The target was a (2Fe-2S)-binding protein from Actinomycetes.

Target sequence: MTAEAIRVARTDATGNTVLEVEIYGSTHVLDWPPGKKLLDVLLDAGIDAPYVCRESACATCICSVKSGQTRMLMNESLIDSEVADGFTLACQTLPESDRVQIFFDG

Starting nanobody, numbered sequentially along the chain: EVQLVESGGGLVQPGGSLRLSCAASGRTDYINSMGWFRQAPGQEREFVALIILGDEKTDYSDSAKGRFTISRDNAKNTVYLQMNSLKPEDTGVYFCAAIVLYGNARWYWGQGTQVTVSS

Predicted structure:
């Protein structure tokens, strides 16, 4: 079984992305279910990620996607160049790859 | 790095008004948004208002809606918080914040300006 077949099977079998998040000087590895917003994954795991509105209207949950693919459900806070530079709103972010690295600088 | 300097705080009677200012200096080209938070003694810092500089969309806490207005001066990297119908519950230190997107998302904070609403 090739590495690509394992990745496809893992994604299909579990439906979960491997989330690596660096925040407050600590690194966490979490399961990220498809359809679950990044902020919810972090808060449910007891990680005190920053947020205010949860509706994309503020910039308080902004973080960096360091590797992997994501998409946002809504985006009223980041301009196109900021998105192209890897910034995303944690309250709106869904995984689109089998592994995603996220960084919060605070 | 960004430095933020607040001004405009003071003592005001209930029902009165104040206008806070926050001037940003330093590396201001990458500021995504600026806003205001406040902190009463013994309490956590709480969100008041934010403005996204790119499209000037604004957001407010429930306690601020209808009474406070955030705005910006496009020429000066300065944001304002117009506070009307002030209540004793609004008393606290008001901090300006900026979210800067350069490599990473980083928060910068001012030193705070005291607002006291009392008879």

All structures and effects described here came from computation, not from experiment.

With L101F/Y102F in place, the binder was predicted to underperform the starting design by a wide margin. Binder L101, in CDR3, had rested against target I62, E82 and F87, while Y102 only grazed target F87. The variant could not be placed reliably. A rigid ring at 101 may have fitted poorly where leucine had sat.

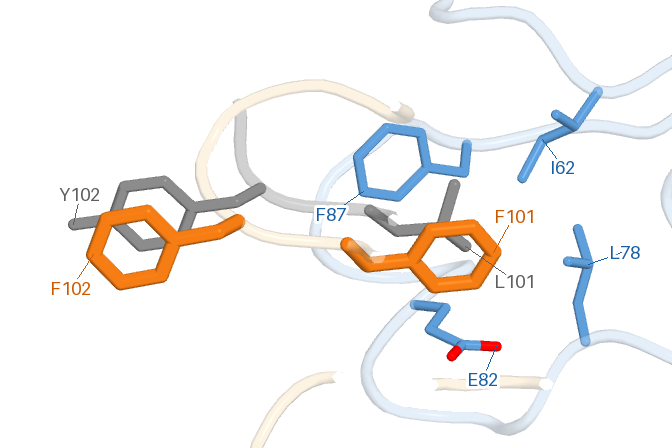
L101F/Y102F beside target I62, L78, E82 and F87, with old side chains gray, new ones orange and target residues blue. Only one of the repeated predictions is pictured each time, with dashes for its possible hydrogen bonds; the text counts only contacts that most of the models share.

Variant I99T/N104T showed a predicted loss in affinity. In CDR3, I99 had lain against target A59 and T60, and N104 had hydrogen-bonded to target K66 and touched target F103 and D105. No dependable pose emerged. Threonine offers less nonpolar surface than isoleucine and less reach than asparagine, so either edit could have cost contact.

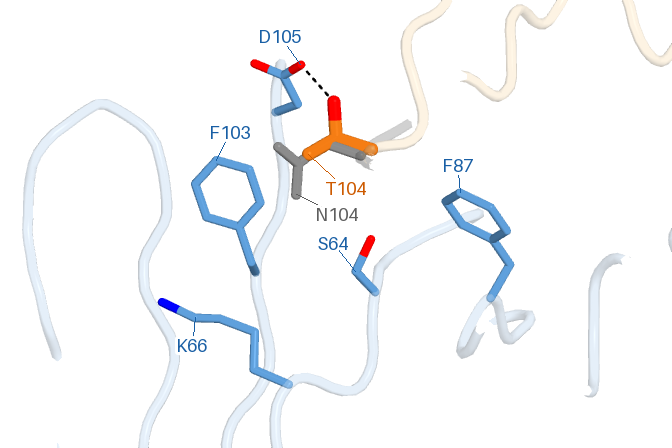
N104T near target K66, F103 and D105.

For predicted binding, N32L/D59F/L101Y/G103E was very harmful. Binder N32, in CDR1, had hydrogen-bonded to target E82 and the backbone of target S77, which a leucine side chain cannot do. The binder's G103 backbone had bonded to target K66, and its D59, in CDR2, had only brushed the target. The variant, which again put a ring at 101, had no clear placement.

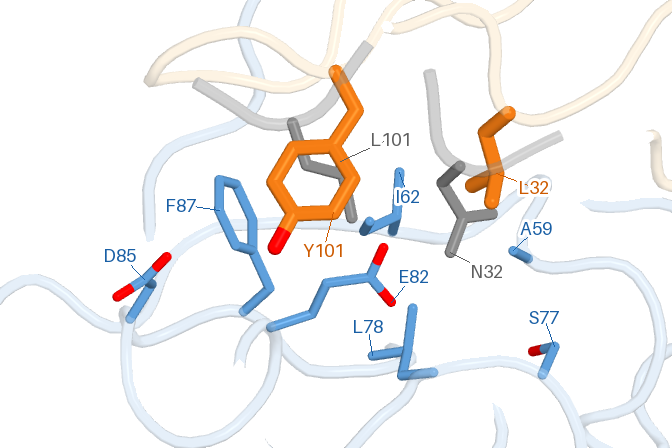
L101Y and N32L near target I62, S77, E82 and F87.

For the N104I/A105V/R106Y/W107H variant, binding was expected to be weaker than the running best's. This CDR3 stretch had supplied the bond to target K66, nonpolar contact from A105 to target I62 and F87, a salt bridge from R106 to target D105, and contact from W107 to target T60 and G106. The pose was uncertain, and the loss could not be traced to any one edit.

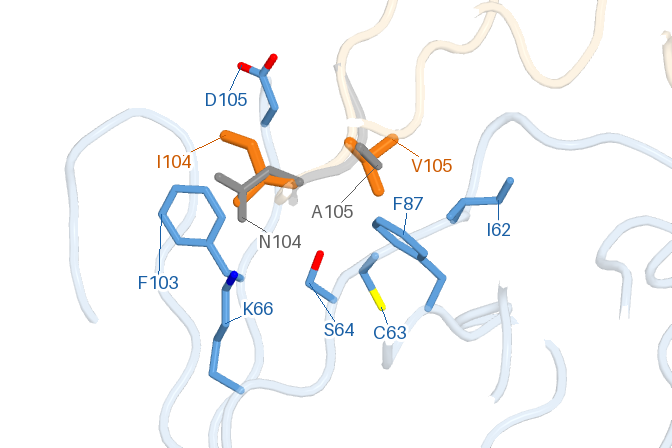
A105V and N104I near target I62, K66, F87 and F103.

With I52G/L101K/G103D/W107L in place, the binder was predicted to fall far short of the running best. Binder I52, in CDR2, had leaned on target C58 and S77. No credible complex formed in the model. Removing that side chain, shrinking W107 and bringing charges into CDR3 near target I62 and F87 could each have eroded nonpolar contact.

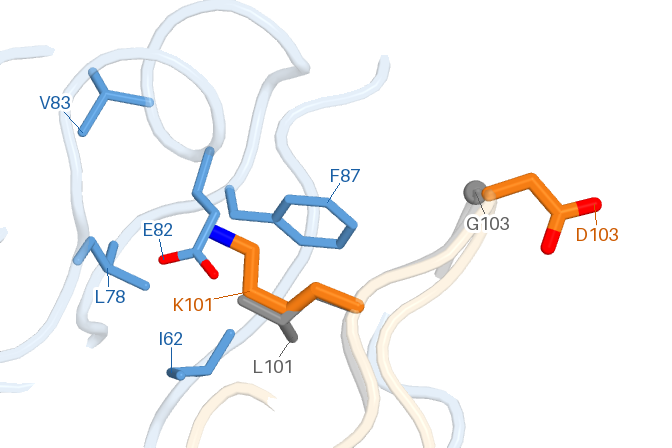
L101K and G103D, laid onto the earlier pose, near target I62, E82 and F87.

Variant K57L/A105P gave a predicted gain in affinity. In CDR2, K57 gave up its salt bridge with target E76, and the leucine settled against target A57 and E76. Binder P105 kept alanine's contacts with target I62 and F87 and added target C63 and F103. The binder's W107 backbone gained a hydrogen bond to target D105, while binder N104 stopped resting against that residue. Proline may have filled the nonpolar patch better and stiffened the loop, though neither edit was tested alone. Both were carried forward.

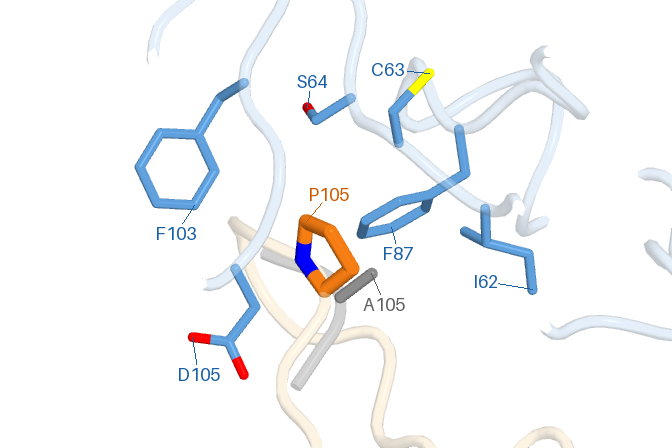
A105P beside target I62, C63, F87 and F103.

For predicted binding, I52V/G54S/L57R/Y102R was beneficial. The pose shifted. Binder R57 formed salt bridges with target E55 and E76. Binder R102, replacing a tyrosine that had hardly met the target, made a salt bridge and a backbone hydrogen bond with target E82, bonded to the backbone of target S77 and lay against target I79. Binder V52 kept only target C58 of isoleucine's partners, and S54 made no lasting contact.

In CDR1, N32 left target S77 and E82 to bond with the backbone of target A57 and C58, and binder S33 also bonded to that C58 backbone. Long, positive side chains suit this acidic surface, so the arginines were a plausible source of the gain, but they were not isolated. All four edits joined the running best.

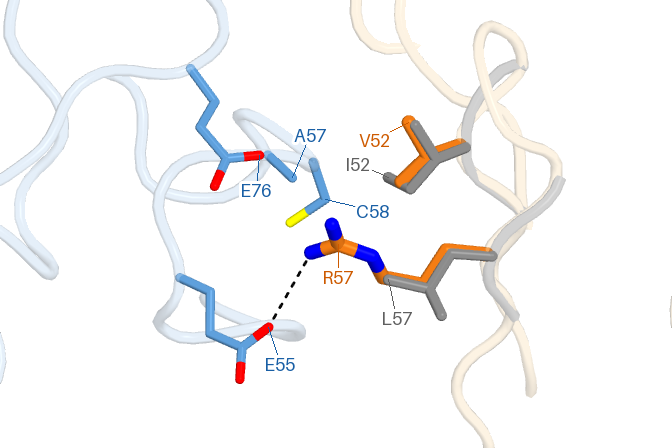
I52V and L57R, with the old binder laid onto the new pose, near target E55, A57, C58 and E76.

For the N32V/S33Y/N104L/R106N variant, binding was expected to be much weaker than the running best's. By this point binder N104 and R106 had little or no contact, whereas N32 and S33 held the backbone of target A57 and C58. The variant's placement was unresolved. Valine lacks a polar group and tyrosine is far larger than serine, making CDR1 the likelier source of the loss.

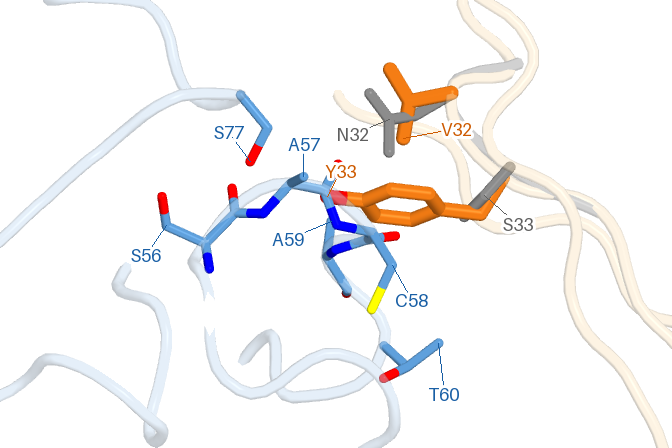
S33Y and N32V, laid onto the earlier pose, near target A57, C58 and A59.

With N32S/I99L/R102H/P105R in place, the binder was predicted to do far worse than the running best. No trustworthy pose was found. Serine and histidine may have been too short to keep the bonds made by binder N32 and R102. Arginine at 105 also put a bulky charge where proline had nestled against target I62, E82 and F87.

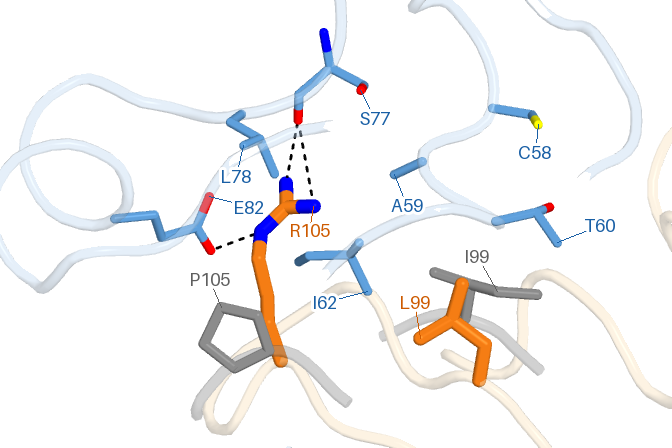
P105R and I99L near target A59, T60, I62 and E82.

Variant L50A/R57H/D59W/W107D showed a large predicted loss in affinity. Binder L50, in CDR2, had covered target V52, C58 and T60, with binder D59 also against target V52. Binder W107 had rested on target T60 and bonded to its backbone. The variant did not settle convincingly. It had shed nonpolar surface at 50 and 107 and arginine's charge at 57, any of which could have mattered.

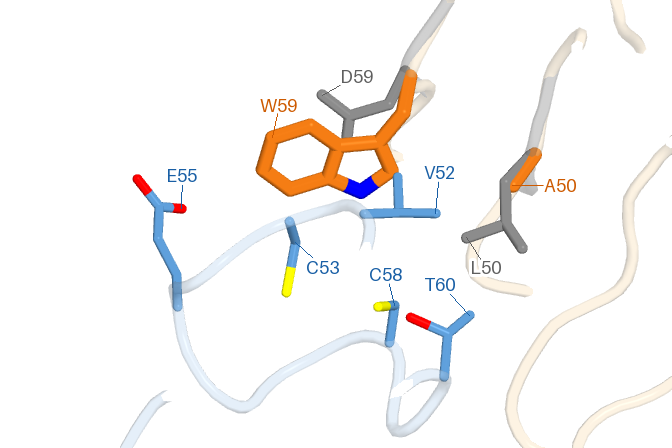
L50A and D59W, laid onto the earlier pose, near target V52, C58 and T60.

For predicted binding, R57Y/G103A was strongly detrimental. Binder Y57 lay against target C53, and the salt bridges to target E55 and E76 were gone. Binder A103 made no stable contact where glycine had skimmed target E82. The lost bridges were the visible cost, although an uncharged L57 had been tolerated in the earlier pose, and alanine may also have restricted the CDR3 backbone.

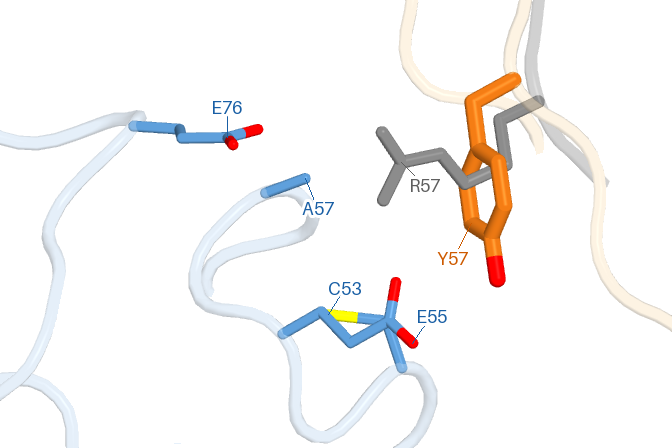
R57Y near target C53, E55, A57 and E76.

For the N32H/D55V/I99L/R102G variant, binding was expected to be far below the running best's. Binder D55, in CDR2, had made no regular contact, but glycine at 102 removed the side chain that reached target S77, I79 and E82. The edits at 32 and 99 also altered the residues facing target A57 to T60. The pose was indeterminate, leaving the cause open.

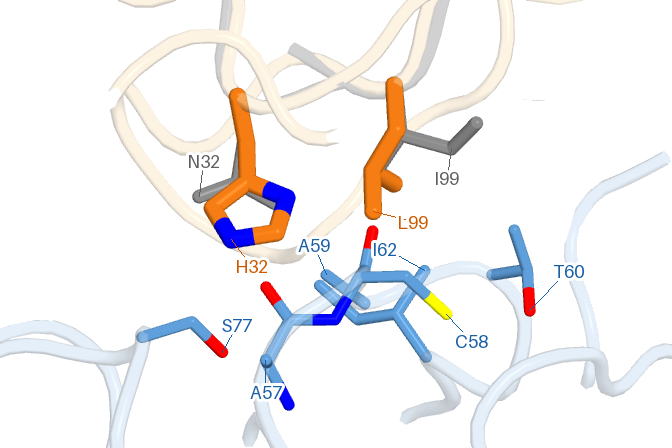
N32H and I99L, laid onto the earlier pose, near target A57, C58, A59 and T60.

With L50M/R106K in place, the binder was predicted to underperform the running best badly. Binder M50 kept target V52 and T60 but lost target C58, and K106 only grazed target D105. Binder W107 gained contact with target P50 and D105. However, binder N32 lost its bond to target A57, S33 its bond to target C58, and R57 its bridge to target E76. Since R106 had been free of steady contacts, the inference was that leucine's branched shape at 50 helped seat the neighbouring polar groups.

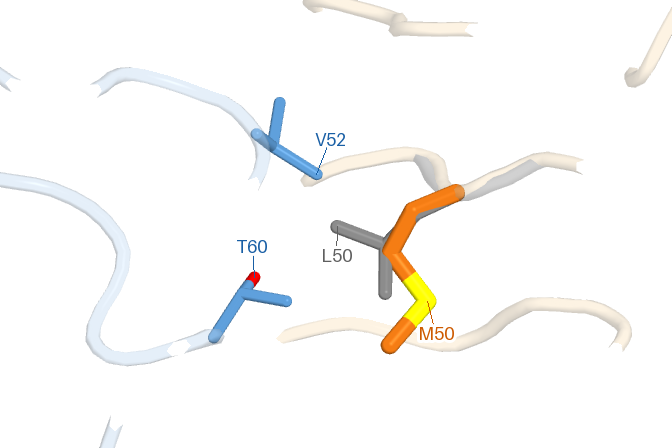
L50M, with the old binder laid onto the new pose, beside target V52 and T60.

Variant L50P/D59G/I99K/L101P brought a steep predicted drop in affinity. All four binder positions had made close contact, including L101, which in the shifted pose lay against target A59, S77 and L78. The model gave no reliable arrangement. Prolines could have distorted the backbone, and lysine put a charge where I99 had met target A59 and T60.

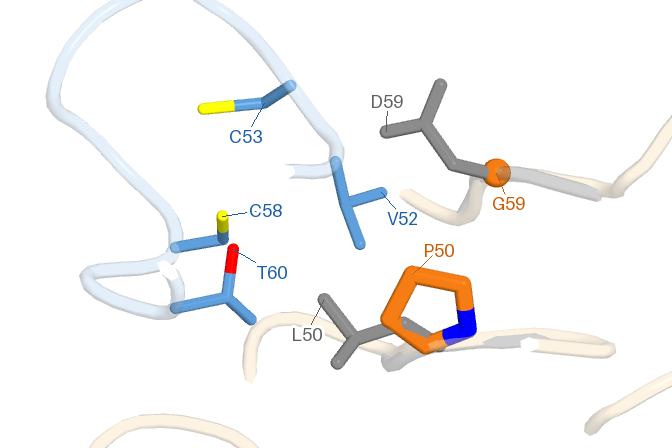
L50P and D59G, laid onto the earlier pose, near target V52, C58 and T60.

For predicted binding, I99L/P105M was very harmful. Both edits kept nonpolar side chains, yet the binder could not be positioned with confidence. This suggested that shape mattered, either isoleucine's branching against target A59 and T60 or proline's compact ring against target I62 and F87.

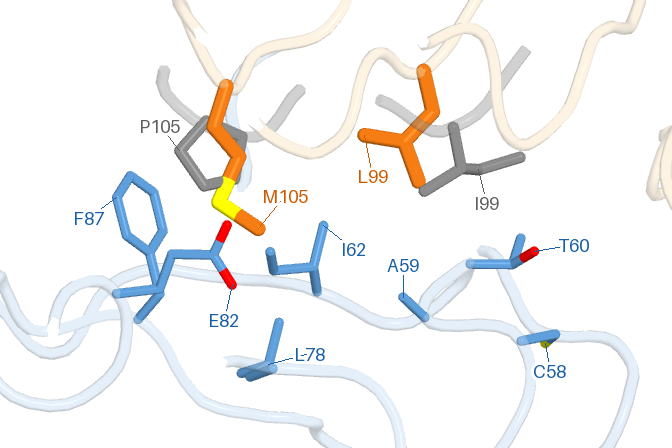
P105M and I99L near target A59, T60, I62 and F87.

For the L50Y/P105Q variant, binding was expected to be much weaker than the running best's. No well-defined pose resulted. Tyrosine may have crowded the site binder L50 occupied on target V52, C58 and T60, while glutamine brought a flexible polar chain to the largely nonpolar site of binder P105.

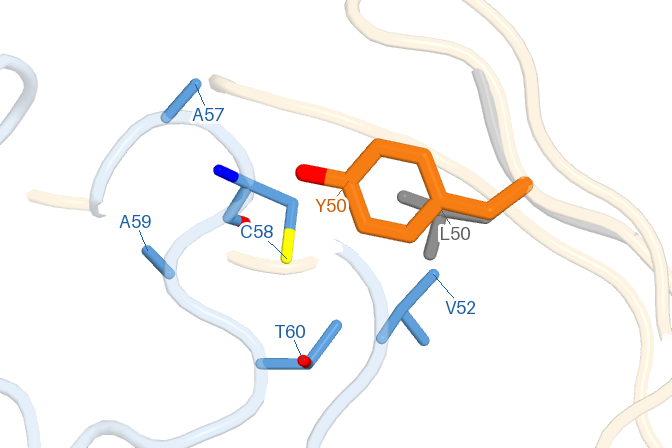
L50Y, laid onto the earlier pose, near target V52, C58 and T60.

With L50A/I99F/L101F/P105L in place, the binder was predicted to trail the running best by a long way. The edits shrank one nonpolar contact in CDR2 and enlarged three in CDR3, and the placement became unreliable. Extra bulk apparently did not substitute for fit, though the separate effects were unknown.

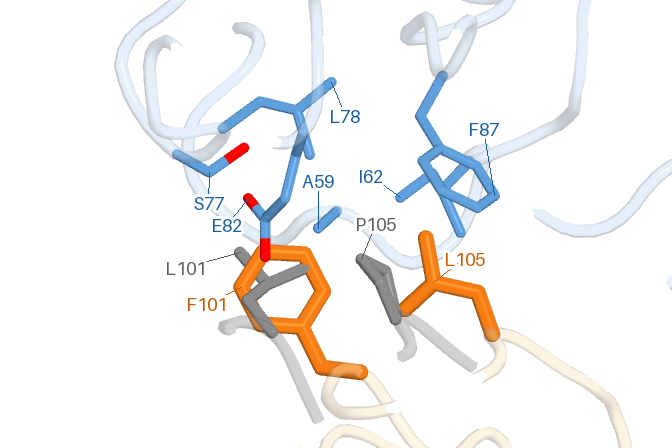
L101F and P105L near target A59, I62, L78 and F87.

Variant R106A/W107S showed a large predicted loss in affinity. Binder R106 had no persistent partner, while W107 had both covered target T60 and bonded to its backbone. No firm pose was obtained. Losing the broad indole ring was the more likely cause, although an indirect role for R106 was not excluded.

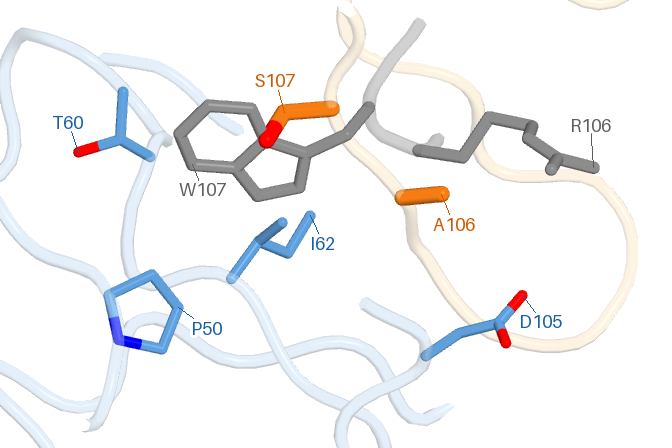
W107S and R106A near target P50, T60, I62 and D105.

For predicted binding, R102Y/R106H was strongly detrimental. Binder Y102 only brushed target F87, without arginine's contacts to target S77, I79 and E82, while H106 lay against target D105. The pose shifted and some starting contacts returned, with binder N32 bonding to the backbone of target S77 and L101 meeting target I62. The CDR1 bonds to target A57 and C58 were lost. This supported the idea that R102 held the newer pose in place, though the edit at 106 could have contributed.

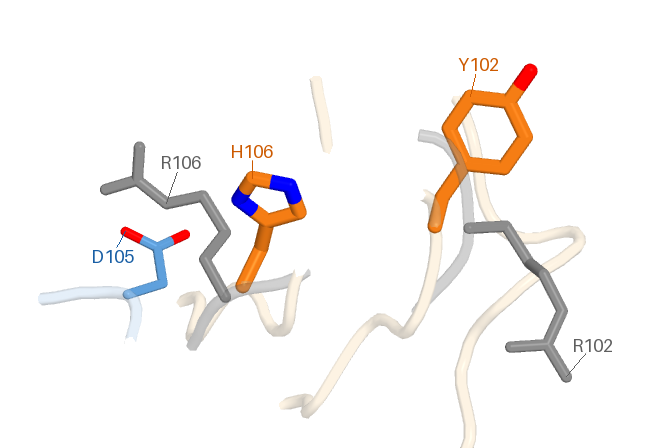
R102Y/R106H, with the old binder laid onto the new pose, near target D105.

The best design overall came from the seventh trial and differed from the start by I52V/G54S/K57R/Y102R/A105P. It was predicted to bind far better than the starting nanobody, with moderate confidence in the modelled interface.

Final sequence: EVQLVESGGGLVQPGGSLRLSCAASGRTDYINSMGWFRQAPGQEREFVALIVLSDERTDYSDSAKGRFTISRDNAKNTVYLQMNSLKPEDTGVYFCAAIVLRGNPRWYWGQGTQVTVSS

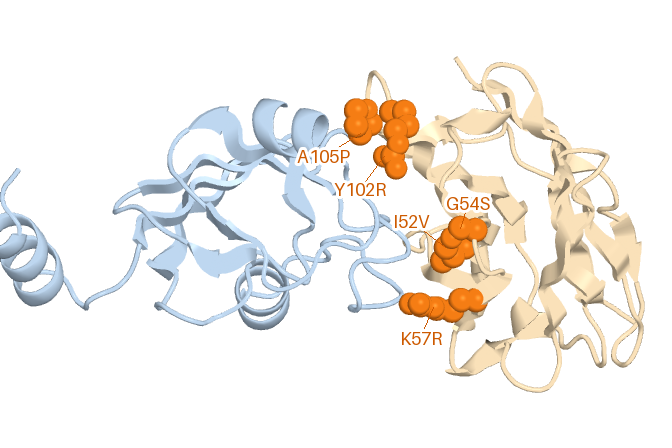
The whole final complex, target pale blue and binder pale orange, with side chains that differ from the start as orange spheres.

The predictions favored a closely fitted nonpolar core. Binder F47, L50 and V52 covered the patch formed by target V52, C58 and T60. Binder I99 and L101 met target A59, T60, S77 and L78 between them, a compact P105 sat on target I62 and F87, and the large W107 ring lay on target T60. Around this core, the models favored long positive side chains, R57 for target E55 and E76 and R102 for target E82, along with the small polar N32 and S33 for the backbone of target A57 and C58.

The predictions disfavored variants with rings or charges at binder 99 or 101, a longer side chain at 105, a smaller one at 107, or replacements for L50, N32 or either interface arginine. Even conservative swaps in the core appeared in much weaker variants. Because edits always came in groups, these preferences remained inferences. One possible liability went untested: binder framework E44 sat close to the like charge of target D48.